Changing an antibody Fv against a head-tail adaptor protein

The target is a head-tail adaptor protein from Xanthomonadales: MLDPAFTDMDDSLFEVFGVDGTVQRGLDVAVPVRLIIDEGVARLGDHGQKIGQVTVASFKVPQWRPKVGDLVTIDGVARKVDDVDSDDGYVARVVLLG

The starting Fv, numbered sequentially along each chain: VH: EVQLQESGPGLAKPSQTLSLTCSVTGSSITSGVWNWIRKFPGNKLEYMGYIDYGGYTYYNPSLKSQISITRDTSKNHYYLQLNSVTTEDTATYYCARINLRTHDMDVWGTGTTVTVSS VL: DIVLTQSPASLPVSLGQRATISCRASKSVTYSGINRLHWYQQKPGQPPKPLIYLGSNLASGVPARFSGSGSGTDFTLNIHPVEEEDAATYYCQHMYQLPLTFGGGTKLEIK

Folding the sequences together gives this model.
């Protein structure tokens, strides 16, 4: 169903900019994932004003489709998925707690 | 042959918004990852961020929410905005493409120098 | 952020000799056996030009007198023999994690 031209470009993007970590859902065994981590993303209020900053993690959906509550660990630091900002079936972007 | 060319104001005053354009020929900006880099007086290079083939952006946290990268796919241009500039934003600004196979920045523009002074 | 420390900052060298430039990373930039480190050459009035990608691979059109080596935190660019046109500033840059960072540069000067 997914177009391989887009999944191939996503694989290349994640190879270039990604980091390896693990993701765990509930009590399941944690699995390896490659993620793009974007720290310091501006959080905007209802009127477009900056109200804070968050960390956004991008997932390749074919590798793992994230849900709120998933536990992401990178370099021994675990963070939970707080919100799923977007998911187009190719890449999902989530806000990490902490 | 892929070519990139920056254009911008040359001079800006503190607190203004700096706006730069990268004009791309020889490749569509919907099929690559397009970057901004600047070189300060003293020859230090700083990676600023990218806009990818789908229009998604990454910004260096050092620029906080000062930076915005956008594109116009019909003109095959991408843009840099820096809000609230200071004299410390004086630099030569480069646009560049990441080669997704070799992972390096394989094509650069010629650079445009912006001086921020009162 | 990963800090890349280049040494020396300035490198005078005679034509025909060997130039050796060091790049040390504050954290390993080797990932799954791949060295996520690049070298660029920048001459006055020009943009940086790709030189070495992924630690040791010559970019297109780069002569064989350039070579890259190293892994982990320690990388080396060698130029042998040095030619007149090699006078430039050389930068290392990692592609291990965001944000990407550059070394401080090494200015190669011909004596």
């Amino acid at each position: 169903m997914l177009d391989p031209a887009f999944t191939d470009m996503d694989d290349s993007l994640f190879e270039v900019f990604g980091v390896d970590g693990t993701v765990q859902r509930g009590l399941d065994v944690a699995v390896p994932v490659r993620l793009i981590i974007d720290e310091g993303v501006a959080r905007l209020g209802d009127h477009g004003q900056k109200i804070g900053q968050v960390t956004v993690a991008s997932f390749k959906v074919p590798q793992w489709r994230p849900k709120v509550g998933d536990l992401v660990t990178i370099d021994g630091v675990a963070r939970k998925v707080d919100d799923v900002d977007s998911d187009d079936g190719y890449v999902a972007r989530v806000v990490l707690l902490g | 042959e892929v070519q990139l060319q920056e254009s911008g104001p040359g001079l800006a005053k503190p607190s203004q918004t700096l706006s730069l354009t990268c004009s791309v020929t020889g490749s569509s900006i919907t099929s690559g990852v397009w970057n901004w880099i600047r070189k300060f007086p003293g020859n230090k290079l700083e990676y600023m961020g990218y806009i990818d083939y789908g229009g998604y952006t990454y910004y260096n946290p050092s620029l906080k929410s000062q930076i915005s990268i956008t594109r116009d796919t019909s003109k095959n241009h991408y843009y840099l905005q820096l809000n609230s500039v200071t004299t410390e934003d004086t630099a030569t600004y480069y646009c560049a493409r990441i080669n997704l196979r070799t992972h390096d920045m394989d094509v650069w523009g010629t650079g445009t120098t912006v001086t921020v002074s009162s | 952020d990963i800090v890349l420390t280049q040494s020396p900052a300035s490198l005078p060298v005679s034509l025909g000799q060997r130039a050796t430039i060091s790049c040390r990373a504050s954290k390993s930039v080797t990932y799954s056996g791949i060295n996520r480190l690049h070298w660029y050459q920048q001459k006055p009035g020009q943009p940086p030009k790709p030189l070495i990608y992924l630690g040791s691979n010559l970019a297109s059109g780069v002569p064989a007198r350039f070579s890259g080596s190293g892994s982990g935190t320690d990388f080396t660019l060698n130029i042998h023999p040095v030619e007149e046109e090699d006078a430039a500033t050389y930068y290392c840059q990692h592609m291990y994690q965001l944000p990407l960072t550059f070394g401080g540069g090494t200015k190669l000067e011909i004596k």

All structures and outcomes here are computed predictions, not lab measurements.

1. The first mutant combines heavy-chain D52F, I98M and L100I with light-chain L100I. On the target, heavy-chain Asp52 grazes Leu13, Ile98 grazes Val16 and Phe17, and Leu100 rests on Ser12, while light-chain Leu100 meets Phe17. The predicted effect on binding is a large impairment. No reliable pose emerges, and the blame can't be pinned on any one change.

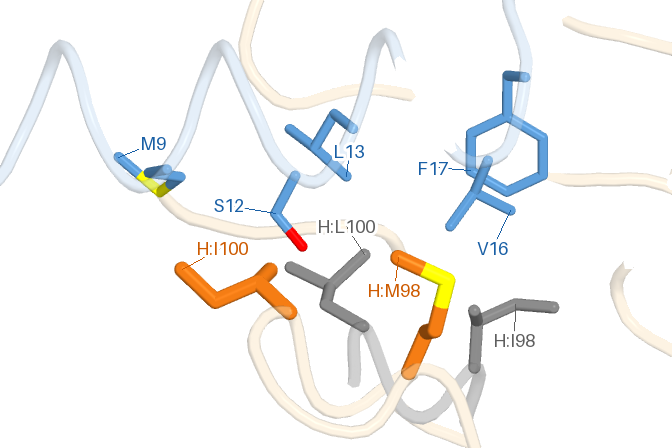
Heavy-chain L100I and I98M near target Ser12, Val16 and Phe17, with old side chains gray, new ones orange and target residues blue. Each close-up shows one of several predicted models, with close polar atoms joined by dashes; only those that persist from model to model count as bonds in the text.

2. Heavy-chain Y53W comes with light-chain M95L. The tyrosine lies against target Met9 and Leu13 and hydrogen-bonds to Asp10 and the Met9 and Asp10 backbone. The methionine touches target Val16 and Phe17. For this pair, the computed verdict is strongly unfavorable. The complex has no dependable pose. Tryptophan may be too bulky, but its effect isn't isolated.

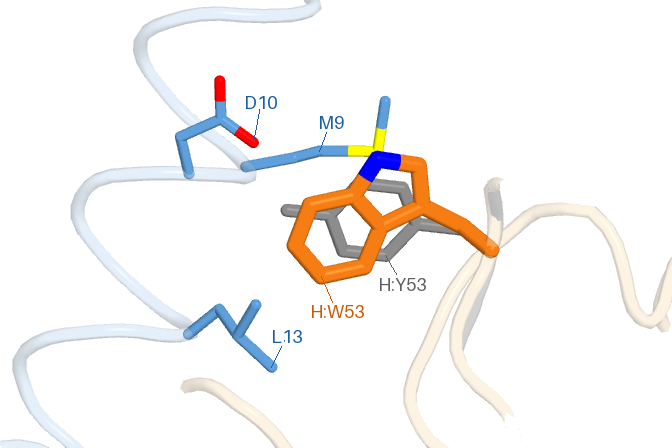
Heavy-chain Y53W beside target Met9, Asp10 and Leu13.

3. Heavy-chain Y53L alone replaces that same tyrosine at target Met9, Asp10 and Leu13. The result is predicted to be a much looser binder than the baseline. Again no pose is trustworthy. Leucine is hydrophobic but lacks both the flat ring and the hydroxyl, so presumably at least one of those matters.

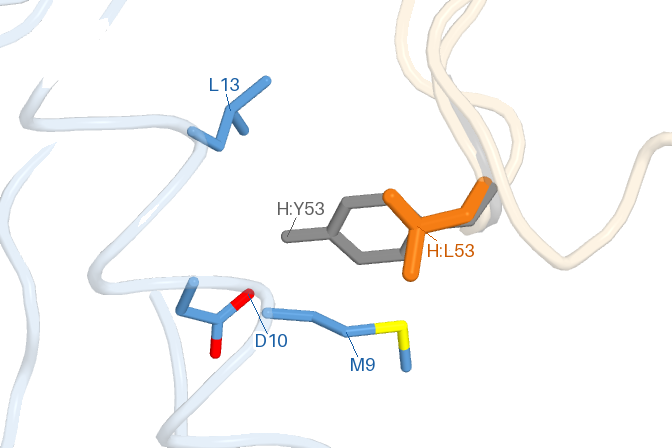
Heavy-chain Y53L beside target Met9, Asp10 and Leu13.

4. Light-chain M95I changes the methionine lying against target Val16 and Phe17. Judged against the baseline, its modelled hold is firmer, and it becomes the new baseline. Isoleucine keeps only the Val16 contact, so contacts don't explain the gain. A stiffer, branched side chain may cost less to immobilize.

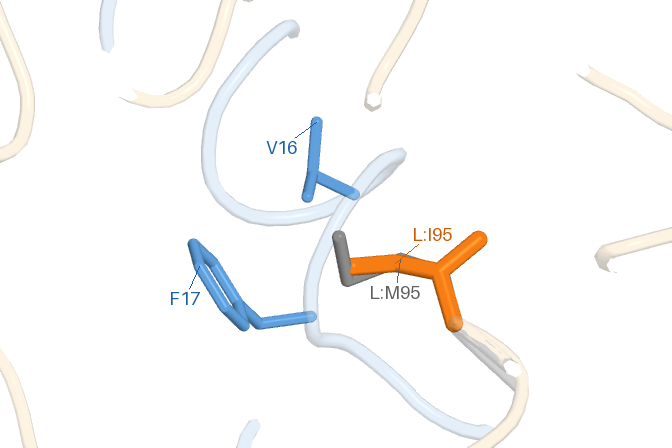
Light-chain M95I next to target Val16 and Phe17.

5. Heavy-chain Y53H revisits the tyrosine at target Met9, Asp10 and Leu13, alongside light-chain R36K. The arginine holds target Glu15 by a salt bridge and a backbone hydrogen bond, close to the like-charged target Arg34. The prediction is an impairment. Histidine still meets Met9 and Asp10 but loses Leu13 and the backbone bonds. Lysine bonds to the target backbone at Glu15 and Val16 without the salt bridge. Either loss could outweigh the contacts gained elsewhere.

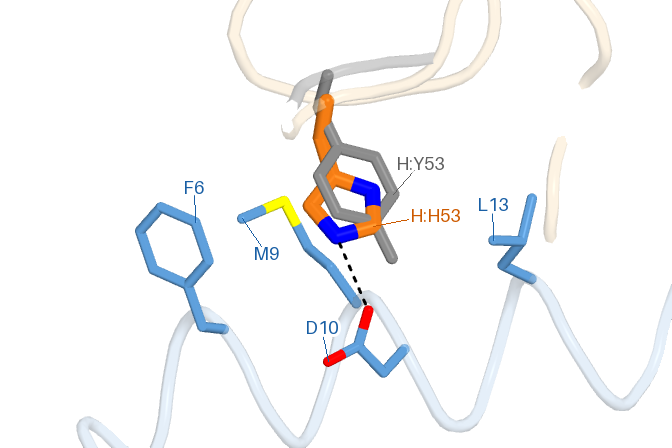
Heavy-chain Y53H with target Phe6, Met9, Asp10 and Leu13.

6. Heavy-chain I98L is paired with light-chain Y31N. The isoleucine now sits against target Val16 and Phe17, and the tyrosine, in CDR-L1, both leans on and hydrogen-bonds to target Asp20. The computed binding verdict is strongly favorable, and both changes carry forward. Leucine touches the same residues, while asparagine keeps just the hydrogen bond. A better hydrophobic fit or less bulk beside a charged group could be responsible.

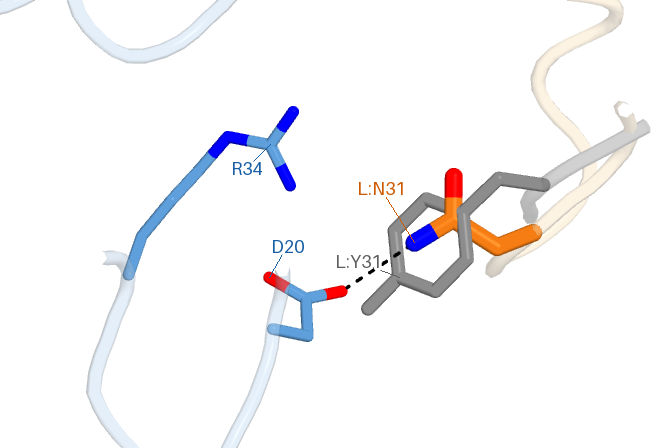
Light-chain Y31N near target Asp20 and Arg34.

7. This mutant carries light-chain S32R, I34D, R36H and L100I. Ser32 and Ile34 only brush target Asp20 and Glu15 respectively, Arg36 pairs with target Glu15, and Leu100 meets target Phe17. The resulting binder is expected to be far looser than the baseline. Arg32 reaches Asp20 and Ile100 keeps Phe17, but Asp34 has no stable partner and His36 loses Glu15. Removing a positive charge and adding a negative one near that glutamate is a plausible cause.

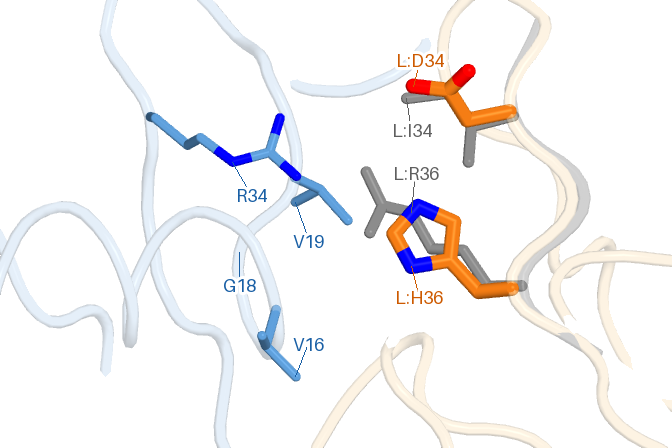
Light-chain R36H and I34D near target Val16, Gly18, Val19 and Arg34.

8. Heavy-chain S31L and Y50N replace a serine skimming target Met9 and a tyrosine pressed against target Leu13 and Phe17. Compared with the baseline, the predicted hold is much looser. Leucine still only skims Met9, and asparagine hardly reaches Phe17. Losing the ring's cover over this hydrophobic patch seems the likelier cause.

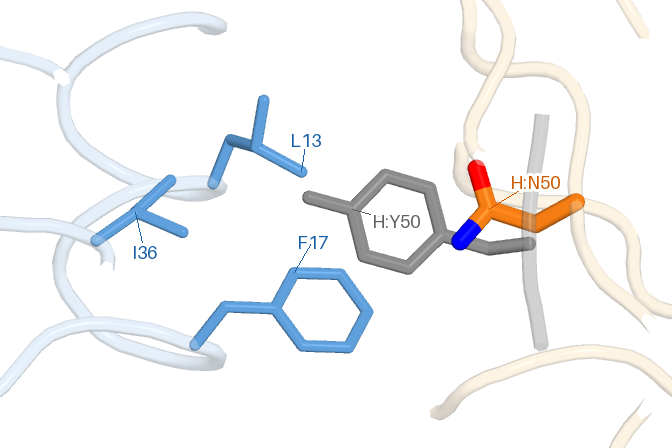
Heavy-chain Y50N with target Leu13, Phe17 and Ile36.

9. Heavy-chain L98V shortens the CDR-H3 residue touching target Val16 and Phe17. The predicted effect is a wash, so leucine stays. Valine retains Val16 and gives up Phe17, suggesting some latitude in aliphatic size, perhaps because other binder residues also cover Phe17.

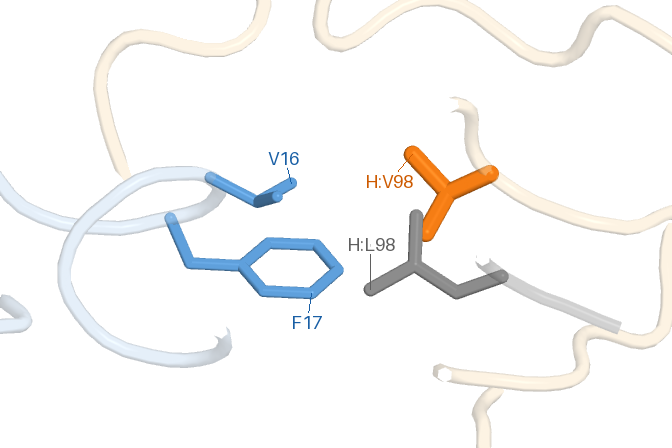
Heavy-chain L98V next to target Val16 and Phe17.

10. Heavy-chain G54R and Y56R join light-chain Q97N and L98R. The glycine has no lasting contact, the tyrosine rests on target Arg93, the glutamine grazes target Val19, and the leucine touches target Phe17. The computed verdict is favorable, and all four enter the baseline. Heavy-chain Arg54 forms a salt bridge with target Asp88 and lies against Phe6 and Tyr90. Heavy-chain Arg56 pairs with target Asp10 and touches Val91. Light-chain Arg98 keeps Phe17 and pairs with target Asp38 despite nearby Arg93, while light-chain Asn97 makes no stable contact. Matching these acidic residues probably outweighs the packing lost elsewhere, though no change is tested alone.

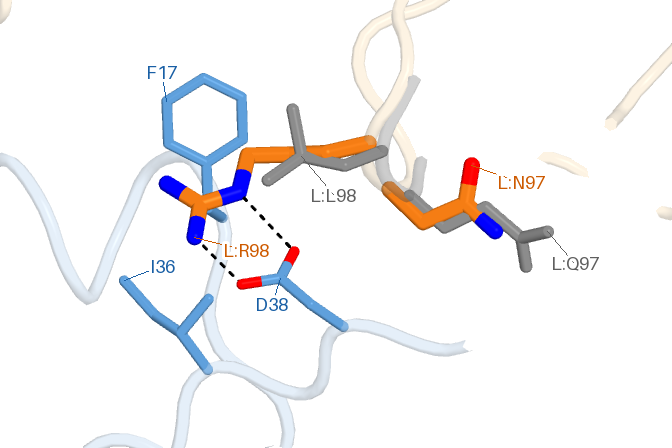
Light-chain L98R and Q97N near target Phe17, Ile36 and Asp38.

11. Next come heavy-chain Y50W, Y53F, R54G and L98K. Tyr50 and Leu98 touch target Phe17, Tyr53 engages target Phe6, Met9 and Asp10, and Arg54 reaches target Phe6, Asp88 and Tyr90. This mutant is modelled as a far looser binder than the baseline. Both new rings still pack, but Phe53 lacks the hydrogen bonds, Gly54 loses the salt bridge, and Lys98 puts a charge against target Val16 and Phe17. The lost bridge and the cost of burying lysine are reasonable suspects.

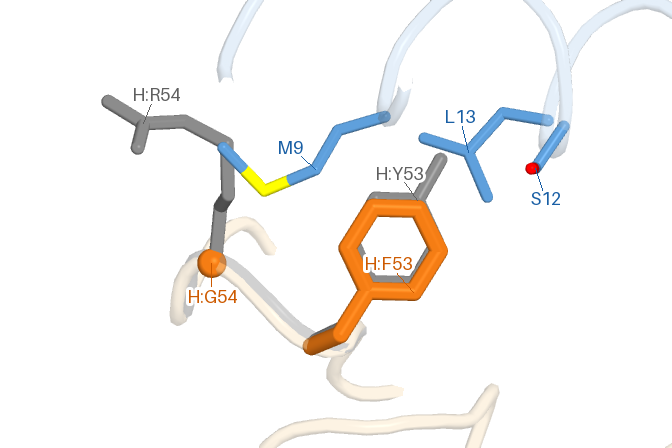
Heavy-chain Y53F and R54G near target Met9, Ser12 and Leu13.

12. Heavy-chain Y53F now comes with heavy-chain L100E. The tyrosine hydrogen-bonds to target Met9 and Asp10, and the leucine lies along target Met9, Ser12 and Leu13. The predicted hold is about as firm as the baseline's, and neither change is kept. Phenylalanine retains only its packing with Met9, while glutamate hydrogen-bonds to Ser12. Set beside Y53L, this suggests the ring matters more than the hydroxyl, although the glutamate could be masking a loss.

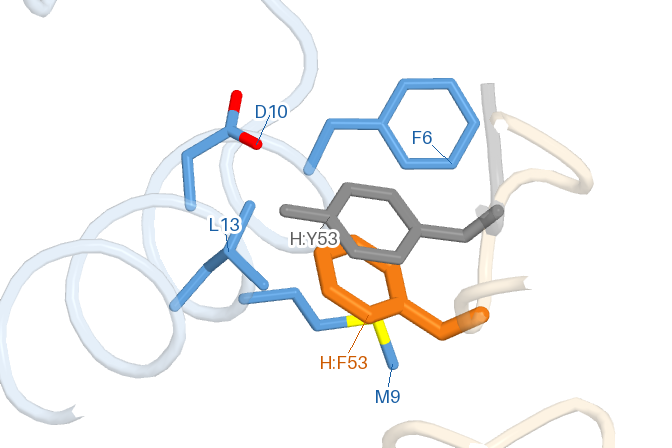
Heavy-chain Y53F with target Phe6, Met9, Asp10 and Leu13.

13. The changes here are heavy-chain G32V, R56V, Y58K and H103I. Gly32 grazes target Met9, Arg56 engages target Asp10 and Val91, Tyr58 rests on target Asp38, and His103 on target Val16. An impairment in binding is predicted. Ile103 keeps Val16, but neither valine finds a steady partner, and Lys58 sits near the positive target Arg93. Heavy-chain Arg54 switches from target Asp88 to Asp10. A thinner salt-bridge network and added repulsion may both contribute.

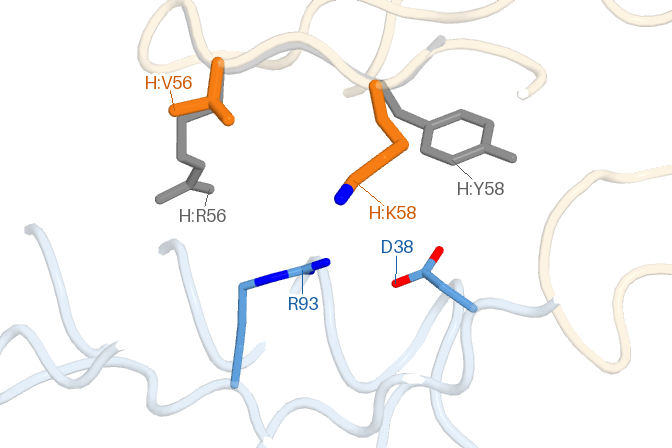
Heavy-chain R56V and Y58K near target Asp38 and Arg93.

14. Heavy-chain Y50F and Y58T accompany light-chain R36S and L100V. The tyrosines touch target Phe17 and Asp38 respectively, the arginine bonds to the target backbone at Glu15 and Val16, and the leucine meets Phe17. For this set, the computed verdict is strongly unfavorable. Phenylalanine keeps its contact, but threonine and valine scarcely reach their partners and serine has no steady one. The shorter side chains probably leave gaps.

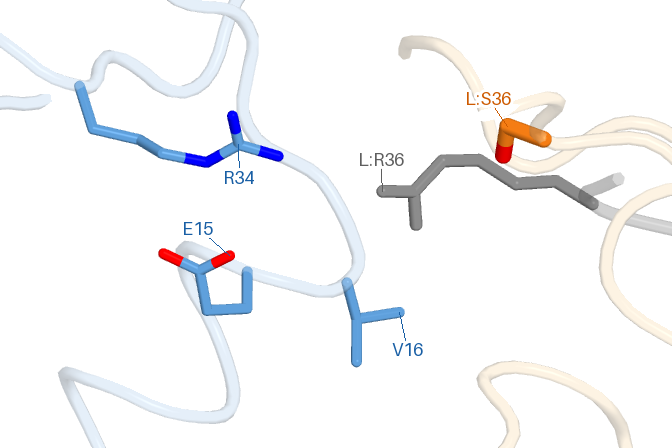
Light-chain R36S with target Glu15, Val16 and Arg34.

15. Heavy-chain Y50I alone replaces the tyrosine against target Phe17. The result is expected to bind much more loosely than the baseline. Isoleucine touches target Leu13 and Phe17, but the pose moves: heavy-chain Tyr53 loses its backbone bonds to target Met9 and Asp10, and heavy-chain Asp52 approaches the like-charged Asp10. The ring at position 50 may therefore help orient CDR-H2.

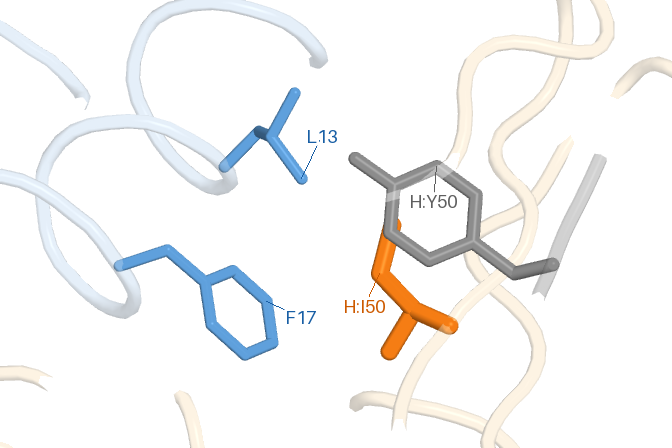
Heavy-chain Y50I beside target Leu13 and Phe17.

The best design is mutant 10, predicted to bind far better than the start. It carries heavy-chain G54R, Y56R and I98L with light-chain Y31N, M95I, Q97N and L98R.

Its sequence: VH: EVQLQESGPGLAKPSQTLSLTCSVTGSSITSGVWNWIRKFPGNKLEYMGYIDYRGRTYYNPSLKSQISITRDTSKNHYYLQLNSVTTEDTATYYCARLNLRTHDMDVWGTGTTVTVSS VL: DIVLTQSPASLPVSLGQRATISCRASKSVTNSGINRLHWYQQKPGQPPKPLIYLGSNLASGVPARFSGSGSGTDFTLNIHPVEEEDAATYYCQHIYNRPLTFGGGTKLEIK

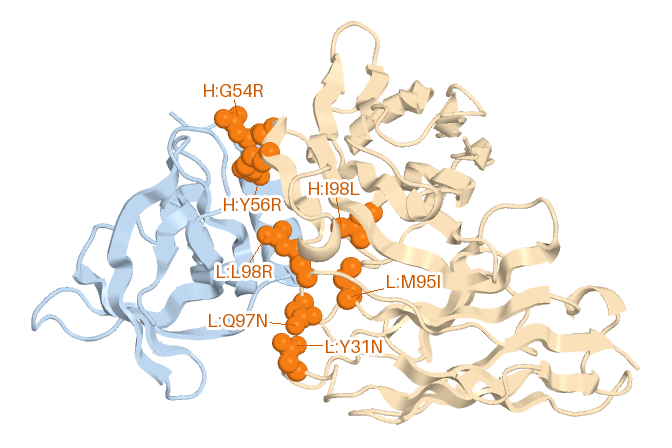
The final complex, with the target pale blue, the binder pale orange and side chains that differ from the start as orange spheres.

For this target, the predictions favor hydrophobic cover over its Val16 and Phe17: tyrosine at heavy-chain 50, leucine or valine at heavy-chain 98, isoleucine at light-chain 95 and leucine at light-chain 100. Heavy-chain 53 does best with a six-membered aromatic ring against target Met9. Around that core, they favor arginines at heavy-chain 54 and 56 and light-chain 98, facing target Asp88, Asp10 and Asp38. They also favor light-chain Arg36 at target Glu15, and light-chain Asn31 together with heavy-chain Leu98. The evidence for the arginines, Asn31 and light-chain Leu100 comes only from combined changes.

The clearest thing to avoid is trading the ring at heavy-chain 50 or 53 for an aliphatic side chain. More tentatively, avoid shortening light-chain Arg36, burying lysine at heavy-chain 98, or placing a positive charge near target Arg93 without an acidic partner.